# Editing a nanobody against an Actinomyces DUF3024 protein

The target is a DUF3024 domain-containing protein from Actinomyces, possibly a single domain of it: MALPEAEVATIRRWCEELAPAREQGRLRLELATANTHATIFQVEPLPDGRPWRRPLARLRYIKYARMWSLYWVDRRGHFHEHRLPPVADVQVLLDHLASQEDPAFCH

The starting nanobody, numbered sequentially rather than by an antibody scheme, is: QVQLQESGGGLVQAGGSLRLSCAVSGITISKYYMYWYRQAPGKQRELVAIISPAGNIDYADSAKGRFTISRDNTKNTVYLQMDNLKPEDTAVYYCNAWNNFESYWGQGTQVTVSS

Backbone model:
């Protein structure tokens, strides 16, 4: 196992249980996992009905440290490590995303 | 019920100006990233301008120096001033209100720039 199953399940549940202030305009979140990271995508229909799938954030697992780091994505699609230090509890990073206060995640 | 309503589009000669408005109800625009996007027939929707909740502004390269985004928080309205318009600016212009978990779109307003 490249990623810890319990914490991946936590991330997936967070994506599925997102509770914005309104049902109107709610973004659907999708999770894609790879060997060393989990990427959260936002998915919305555009006014013409076509789906628009964009990366929101990436959570990279540092196996030797048993820690997660947070990445943001620029307008060209490149991921950059966030200033928050790596953390053992991935929920800390999910809470940061949920706060809606960080402009790094507005693209 | 959140609603975004664009207005101010129309037909204008090249070199002319238009001011678009996006009147918003149901949310407070100062708590959202407010965007202008545009889409020409057969093309992908492209970013034009952004104003953040804090008031920080950014533009796509195609808009820099010609377009100005602004907002009036007391009227809950976002504007796009478009100067020195060119035929390639012809598109439907959409406003968008966005934060991490919510996205709201207007219906769009047509801008047509004739030569």
């Amino acid at each position: 196992m490249a990623l810890p199953e319990a914490e991946v399940a936590t991330i997936r549940r967070w994506c599925e249980e997102l509770a914005p202030a309104r049902e109107q305009g709610r973004l659907r979140l999708e999770l894609a996992t790879a060997n060393t990271h989990a990427t959260i995508f936002q998915v919305e229909p555009l006014p013409d009905g076509r789906p628009w799938r964009r990366p929101l954030a990436r959570l990279r697992y540092i196996k030797y440290a048993r820690m997660w780091s947070l990445y943001w994505v620029d307008r060209r699609g490149h991921f950059h490590e966030h200033r928050l230090p790596p953390v053992a509890d991935v929920q800390v990073l999910l809470d940061h995303l949920a706060s809606q206060e960080d402009p790094a995640f507005c693209h | 019920q959140v609603q975004l309503q664009e207005s101010g589009g129309g037909l204008v000669q090249a070199g002319g100006s238009l001011r678009l408005s996006c009147a918003v109800s149901g949310i407070t625009i100062s708590k959202y990233y407010m965007y202008w996007y545009r889409q020409a027939p057969g093309k992908q929707r492209e970013l034009v301008a952004i104003i953040s909740p804090a008031g920080n502004i950014d533009y796509a390269d195609s808009a820099k120096g010609r377009f100005t985004i602004s907002r009036d928080n007391t009227k809950n309205t976002v504007y796009l001033q478009m100067d020195n318009l060119k035929p390639e600016d012809t598109a439907v212009y959409y406003c968008n209100a966005w934060n991490n978990f919510e996205s709201y779109w207007g219906q769009g307003t047509q801008v047509t720039v004739s030569s």

All structures and changes in binding described here are computed predictions, and none has been checked by measurement.

Round 1. The edit D58N, in CDR2, is predicted to diminish binding sharply. In the parent sequence, Asp58 forms a salt bridge with Arg75 in a target loop. Asparagine is almost the same size but has no charge, and the variant cannot be placed on the target with confidence. The negative charge therefore seems to be what counts, and Asp58 stays.

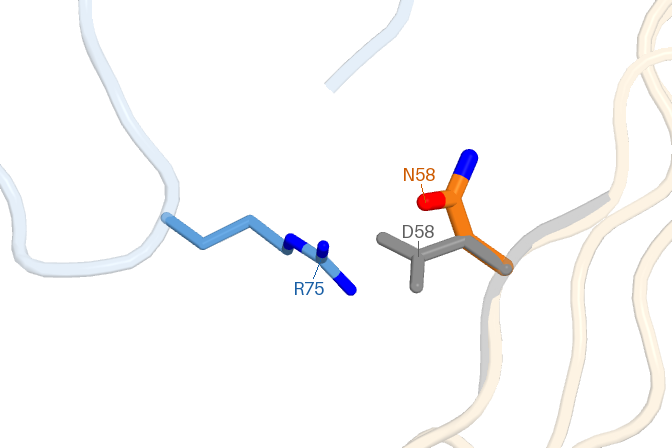
D58N beside target Arg75, with the variant laid onto the parent's pose; in the close-ups the old side chain is gray, the new one orange and the target's residues blue. These views use one predicted model apiece and draw its polar contacts as dashes; the text follows the consensus of the predictions, so the two can differ.

Round 2. With W98I + E102F, both in CDR3, the modelled interface improves. Trp98 hydrogen-bonds to target Gln42 and rests against Cys106, whereas the smaller Ile98 lies against target Leu27. Glu102 contacts target Pro20 and the backbone of Ala21, whereas Phe102 lays its ring along Glu23, Gly25 and Arg26. The backbones of binder Asn99 and Asn100 now hydrogen-bond to Gln42, although a few outlying contacts are lost. CDR3 may be settling into a closer fit, but this round cannot divide the credit between the edits. Both enter the parent sequence.

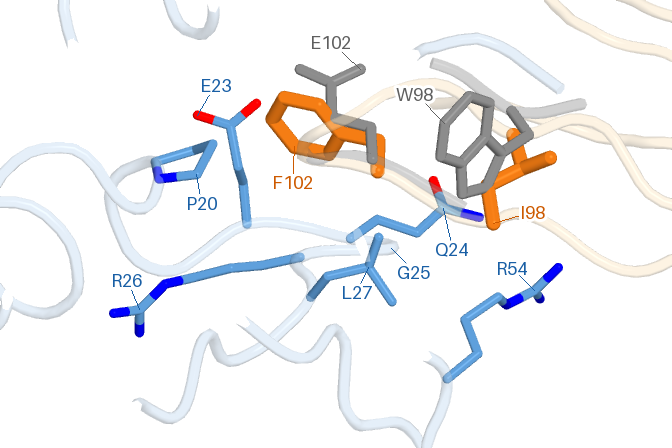
W98I + E102F with target Pro20, the stretch from Glu23 to Leu27, and Arg54.

Round 3. Y33R, in CDR1, is predicted to boost binding. Tyr33 faces the end of the target chain, with hydrogen bonds to the backbone of Pro103, Cys106 and His107. Arg33 instead hydrogen-bonds to the backbone of target Val73 and lies against Arg75, while binder Ser52 picks up contact with His107. Despite their like charges, arginines can stack through their flat guanidinium groups, and the binder's Asp58 may help offset the repulsion. Arg33 is carried forward.

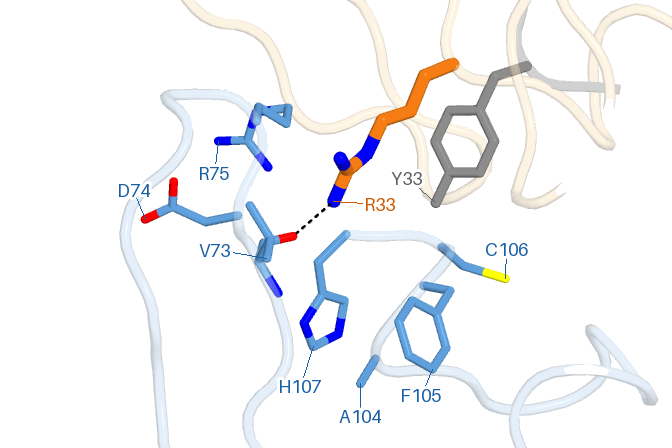
Y33R with target Val73 to Arg75 and Ala104 to His107.

Round 4. After S103Y, in CDR3, the modelled interface deteriorates badly. Ser103 pairs its backbone with that of target Gly25, touches Leu27 and hydrogen-bonds to Glu44. With tyrosine here, no reliable pose emerges. Tyrosine also has a hydroxyl, but carries it at the far end of a bulky ring, which probably cannot fit where the two backbones run so close. Ser103 is kept.

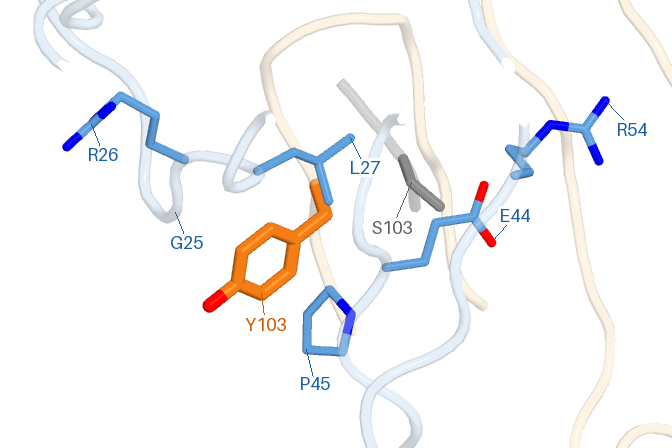
S103Y with target Gly25, Arg26, Leu27, Glu44, Pro45 and Arg54.

Round 5. R33F, in CDR1, is predicted to diminish binding. The phenylalanine ring settles against target Phe105, Cys106 and His107, giving up arginine's hydrogen bond to Val73 and its contact with Arg75. A side chain that cannot donate hydrogen bonds seems a poorer match for the exposed backbone groups here, even when it finds a surface to lean on. The parent sequence retains Arg33.

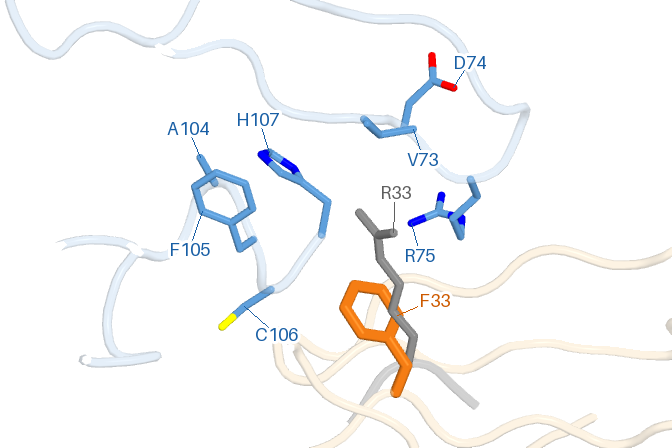
R33F with target Val73 to Arg75 and Ala104 to His107.

Round 6. Y104F, in CDR3, leaves the modelled interface essentially unchanged. Both rings lie against target Gln24 and Gly25. Since the edit removes only the hydroxyl, the ring appears to supply most of what this position contributes. With no clear gain, Tyr104 remains.

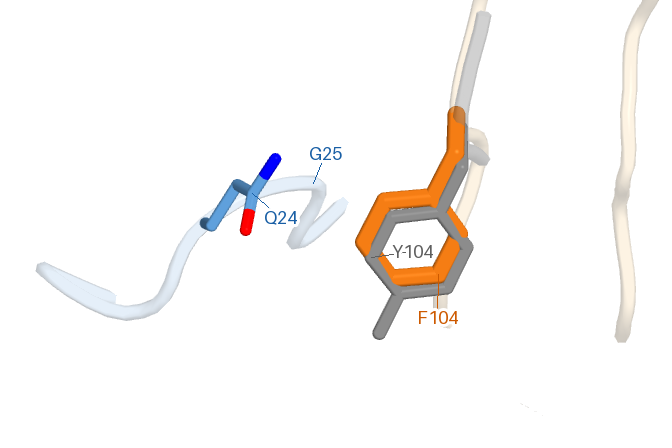
Y104F with target Gln24 and Gly25.

Round 7. R33N + D58V, in CDR1 and CDR2, is predicted to diminish binding severely. In the parent sequence both residues engage target Arg75, Arg33 by lying against it and Asp58 through the salt bridge. Asparagine has much less reach than arginine, valine has no charge, and the variant finds no dependable pose. Round 1 suggests that losing the acid could be enough, so the effect of Asn33 itself is unknown. Neither edit is kept.

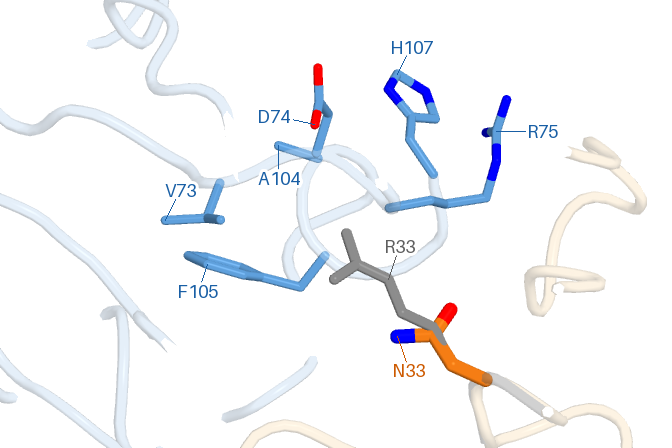
R33N with target Val73 to Arg75, Ala104, Phe105 and His107, the variant laid onto the parent's pose.

Round 8. Under Y59F + F101H, in CDR2 and CDR3, the modelled interface deteriorates greatly. Position 59 only grazes the target, at Arg76 before and Arg75 after. Phe101, by contrast, sits among target Trp14, Leu18, Leu29, Ala98 and Gln100, a largely hydrophobic pocket. His101 keeps the backbone hydrogen bond to Leu27, but of the pocket residues it touches only Leu18. New contacts elsewhere, including a salt bridge from binder Asp61 to target Arg76, do not compensate. The pocket is the likelier source of the loss, though the paired edits leave that open. Both are dropped.

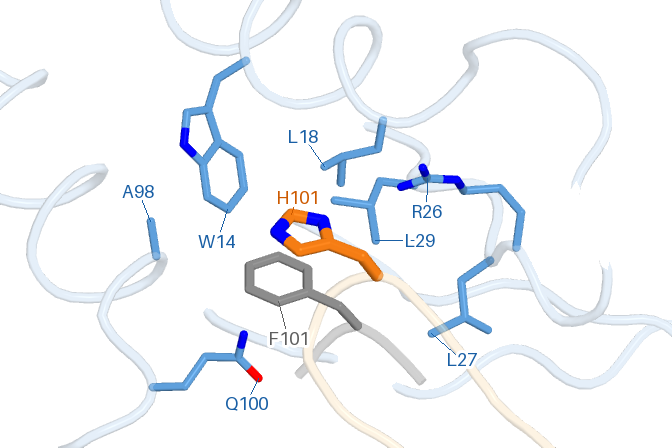
F101H with target Trp14, Leu18, Arg26, Leu27, Leu29, Ala98 and Gln100.

Round 9. F101H alone is also predicted to diminish binding greatly. The backbone hydrogen bond to target Leu27 survives, but the side-chain contacts with the pocket disappear. This edit is thus enough to cause a loss like that of round 8, without Y59F. Histidine is aromatic, but it is smaller and more polar than phenylalanine, and burying its nitrogens among leucines is probably costly. Phe101 stays.

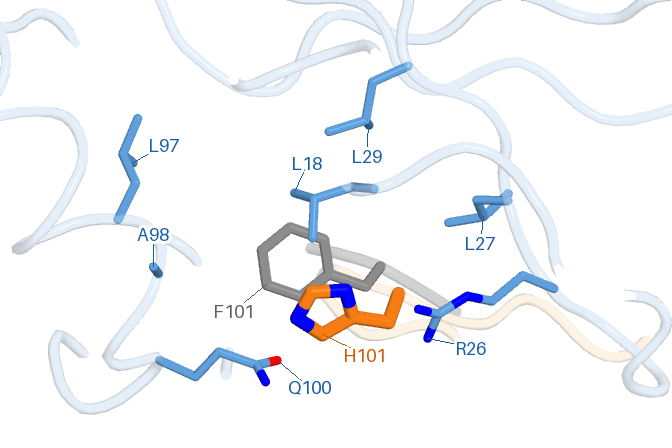
F101H with target Leu18, Arg26, Leu27, Leu29, Leu97, Ala98 and Gln100.

Round 10. With R33F + N56R, in CDR1 and CDR2, the modelled interface deteriorates markedly. Phe33 again leaves target Val73 and Arg75 for Phe105, Cys106 and His107. Asn56 rests against Arg75, whereas Arg56 hardly reaches it, and binder Asn96 loses its hydrogen bond to target Arg54. The drop exceeds that of R33F alone, which suggests that N56R adds a cost, perhaps through repulsion from Arg75. The parent sequence is unchanged.

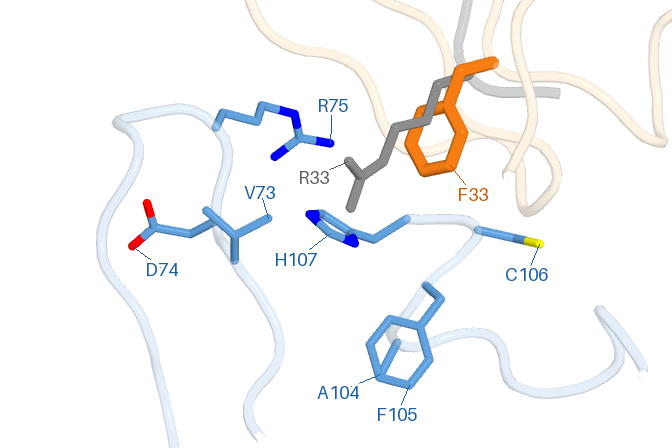
R33F with target Val73 to Arg75 and Ala104 to His107.

Round 11. I98W, which restores the original CDR3 residue, is predicted to diminish binding steeply. The contact between Ile98 and target Leu27 gives way to a complex with no trustworthy pose. The starting design accommodates tryptophan, so its cost seems to depend on context: with Phe102 and Arg33 present, the large indole may no longer have room. This supports a role for W98I in the gain of round 2, and Ile98 is retained.

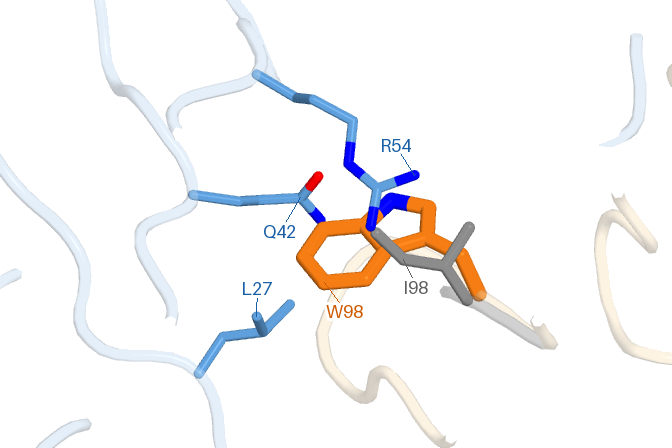
I98W with target Leu27, Gln42 and Arg54, the variant laid onto the parent's pose.

Round 12. N100G + Y104H, both in CDR3, makes the modelled interface deteriorate sharply. Binder Asn100 lies against target Leu56 and Gln100 and hydrogen-bonds to Gln42, Leu97 and Gln100, while Tyr104 covers target Gln24 and Gly25. The variant has no well-defined pose. Glycine removes a side chain and may loosen the loop, and histidine offers a smaller, more polar ring. Either or both could be responsible, and neither is adopted.

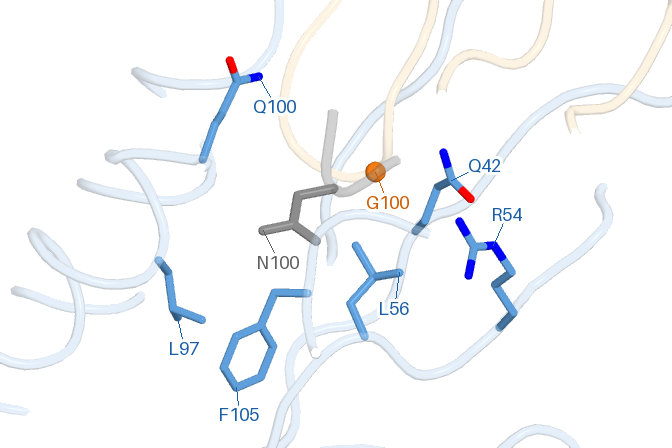
N100G with target Gln42, Arg54, Leu56, Leu97, Gln100 and Phe105.

Round 13. I98G, in CDR3, is predicted to diminish binding. Glycine loses the contact with target Leu27 and makes no lasting replacement. Other contacts go too, including binder Ile50 with target Arg75 and binder Asn96 with target Arg54. Taken with round 11, this suggests that position 98 suits a medium-sized hydrophobic side chain, with too little bulk costing less than too much. Ile98 stays.

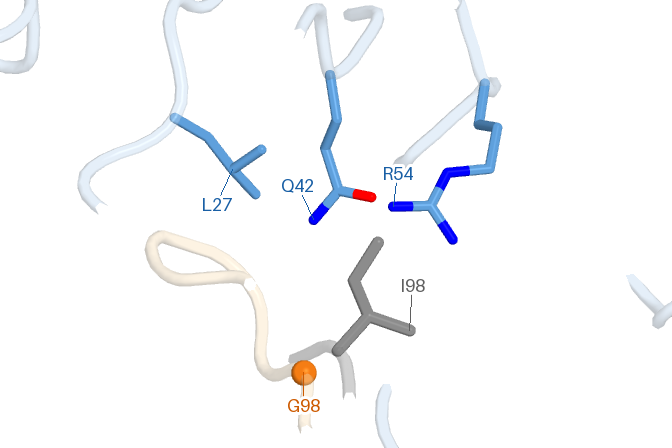
I98G with target Leu27, Gln42 and Arg54.

Round 14. With N100E, in CDR3, the modelled interface improves. Glu100 keeps the backbone hydrogen bond to target Gln42 and the packing against Leu56 and Gln100. It gives up asparagine's hydrogen bonds to Leu97 and Gln100 but reaches target Phe105. Elsewhere, binder Arg33 gains contact with Cys106, and Tyr104 hydrogen-bonds to the backbone of target Gln24. No salt bridge appears, so the benefit may owe more to glutamate's length than to its charge. Glu100 joins the parent sequence.

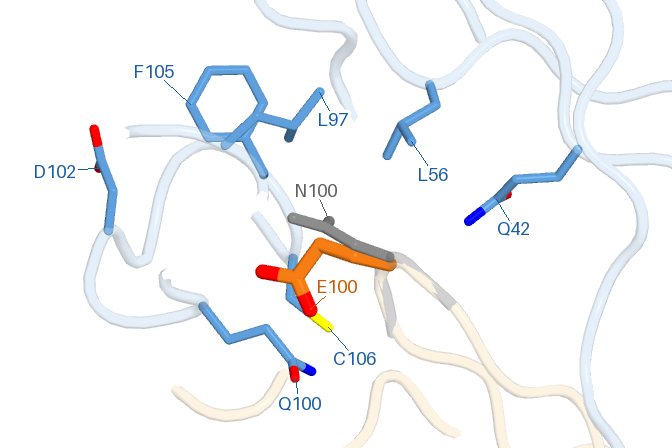
N100E with target Gln42, Leu56, Leu97, Gln100, Asp102, Phe105 and Cys106.

Round 15. D58E, in CDR2, is predicted to diminish binding. Glutamate preserves the salt bridge with target Arg75 but loses aspartate's contact with Arg76. Binder Tyr59 also loses its backbone hydrogen bond to Arg76, and Arg33 parts from Arg75. The extra methylene probably shifts CDR2 away from this target loop, so length seems to matter as well as charge. Asp58 is kept.

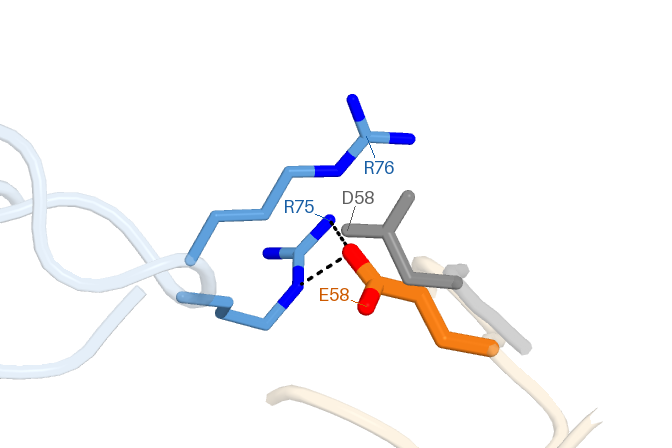
D58E with target Arg75 and Arg76.

Round 16. After R33K, in CDR1, the modelled interface deteriorates. In the current parent sequence, Arg33 lies against target Arg75 and Cys106 and hydrogen-bonds to the backbone of His107. Lys33 keeps that bond and touches Cys106 and His107, but loses Arg75, and the bond from binder Tyr59 to target Arg76 also goes. Positive charge alone seems insufficient. Like tyrosine and phenylalanine, lysine misses the Arg75 contact that the guanidinium may provide. Arg33 remains.

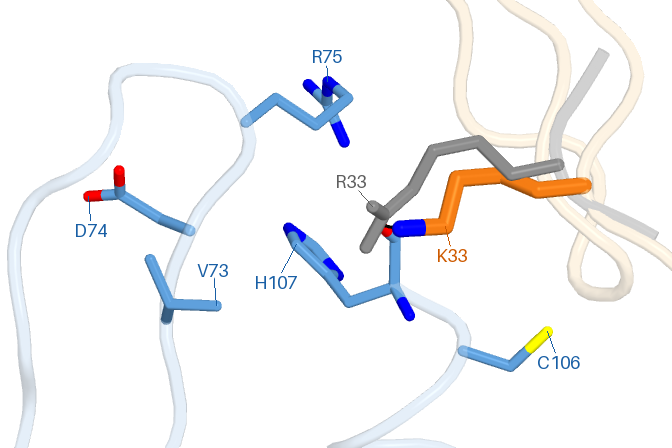
R33K with target Val73 to Arg75, Cys106 and His107.

The best design overall is the one from round 14, carrying Y33R + W98I + N100E + E102F. It is predicted to bind far better than the starting nanobody, and its interface is modelled with confidence. Its sequence is: QVQLQESGGGLVQAGGSLRLSCAVSGITISKYRMYWYRQAPGKQRELVAIISPAGNIDYADSAKGRFTISRDNTKNTVYLQMDNLKPEDTAVYYCNAINEFFSYWGQGTQVTVSS

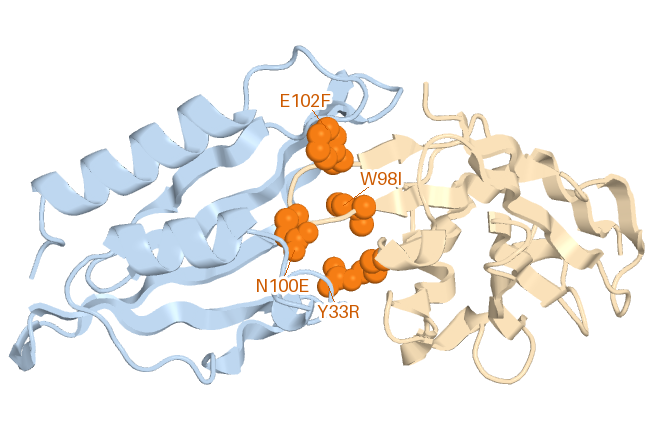
The whole final complex, with the target pale blue, the binder pale orange and the side chains that differ from the start as orange spheres.

The predictions favor a binder whose CDR3 carries much of the interface. Position 101 wants a nonpolar aromatic ring in the pocket lined by target Trp14, Leu18 and Leu29. Position 98 wants a medium hydrophobic residue against target Leu27, and position 103 a small one such as serine, which can approach Gly25 and bond to Glu44. Glutamate at 100 is preferred to asparagine and reaches target Phe105. Tyrosine and phenylalanine serve about equally at 104, and Phe102 lies along target Glu23 to Arg26, although its contribution is never tested alone.

Around target Arg75, the predictions favor aspartate at binder position 58, for both its charge and its short reach, and arginine at 33, spanning Arg75 and the end of the target chain. They disfavor neutralizing or lengthening Asp58, replacing Arg33 with lysine or phenylalanine, and probably adding a positive charge at 56. In CDR3, the changes to avoid are histidine at 101, a bulky ring at 103, and either tryptophan or glycine at 98.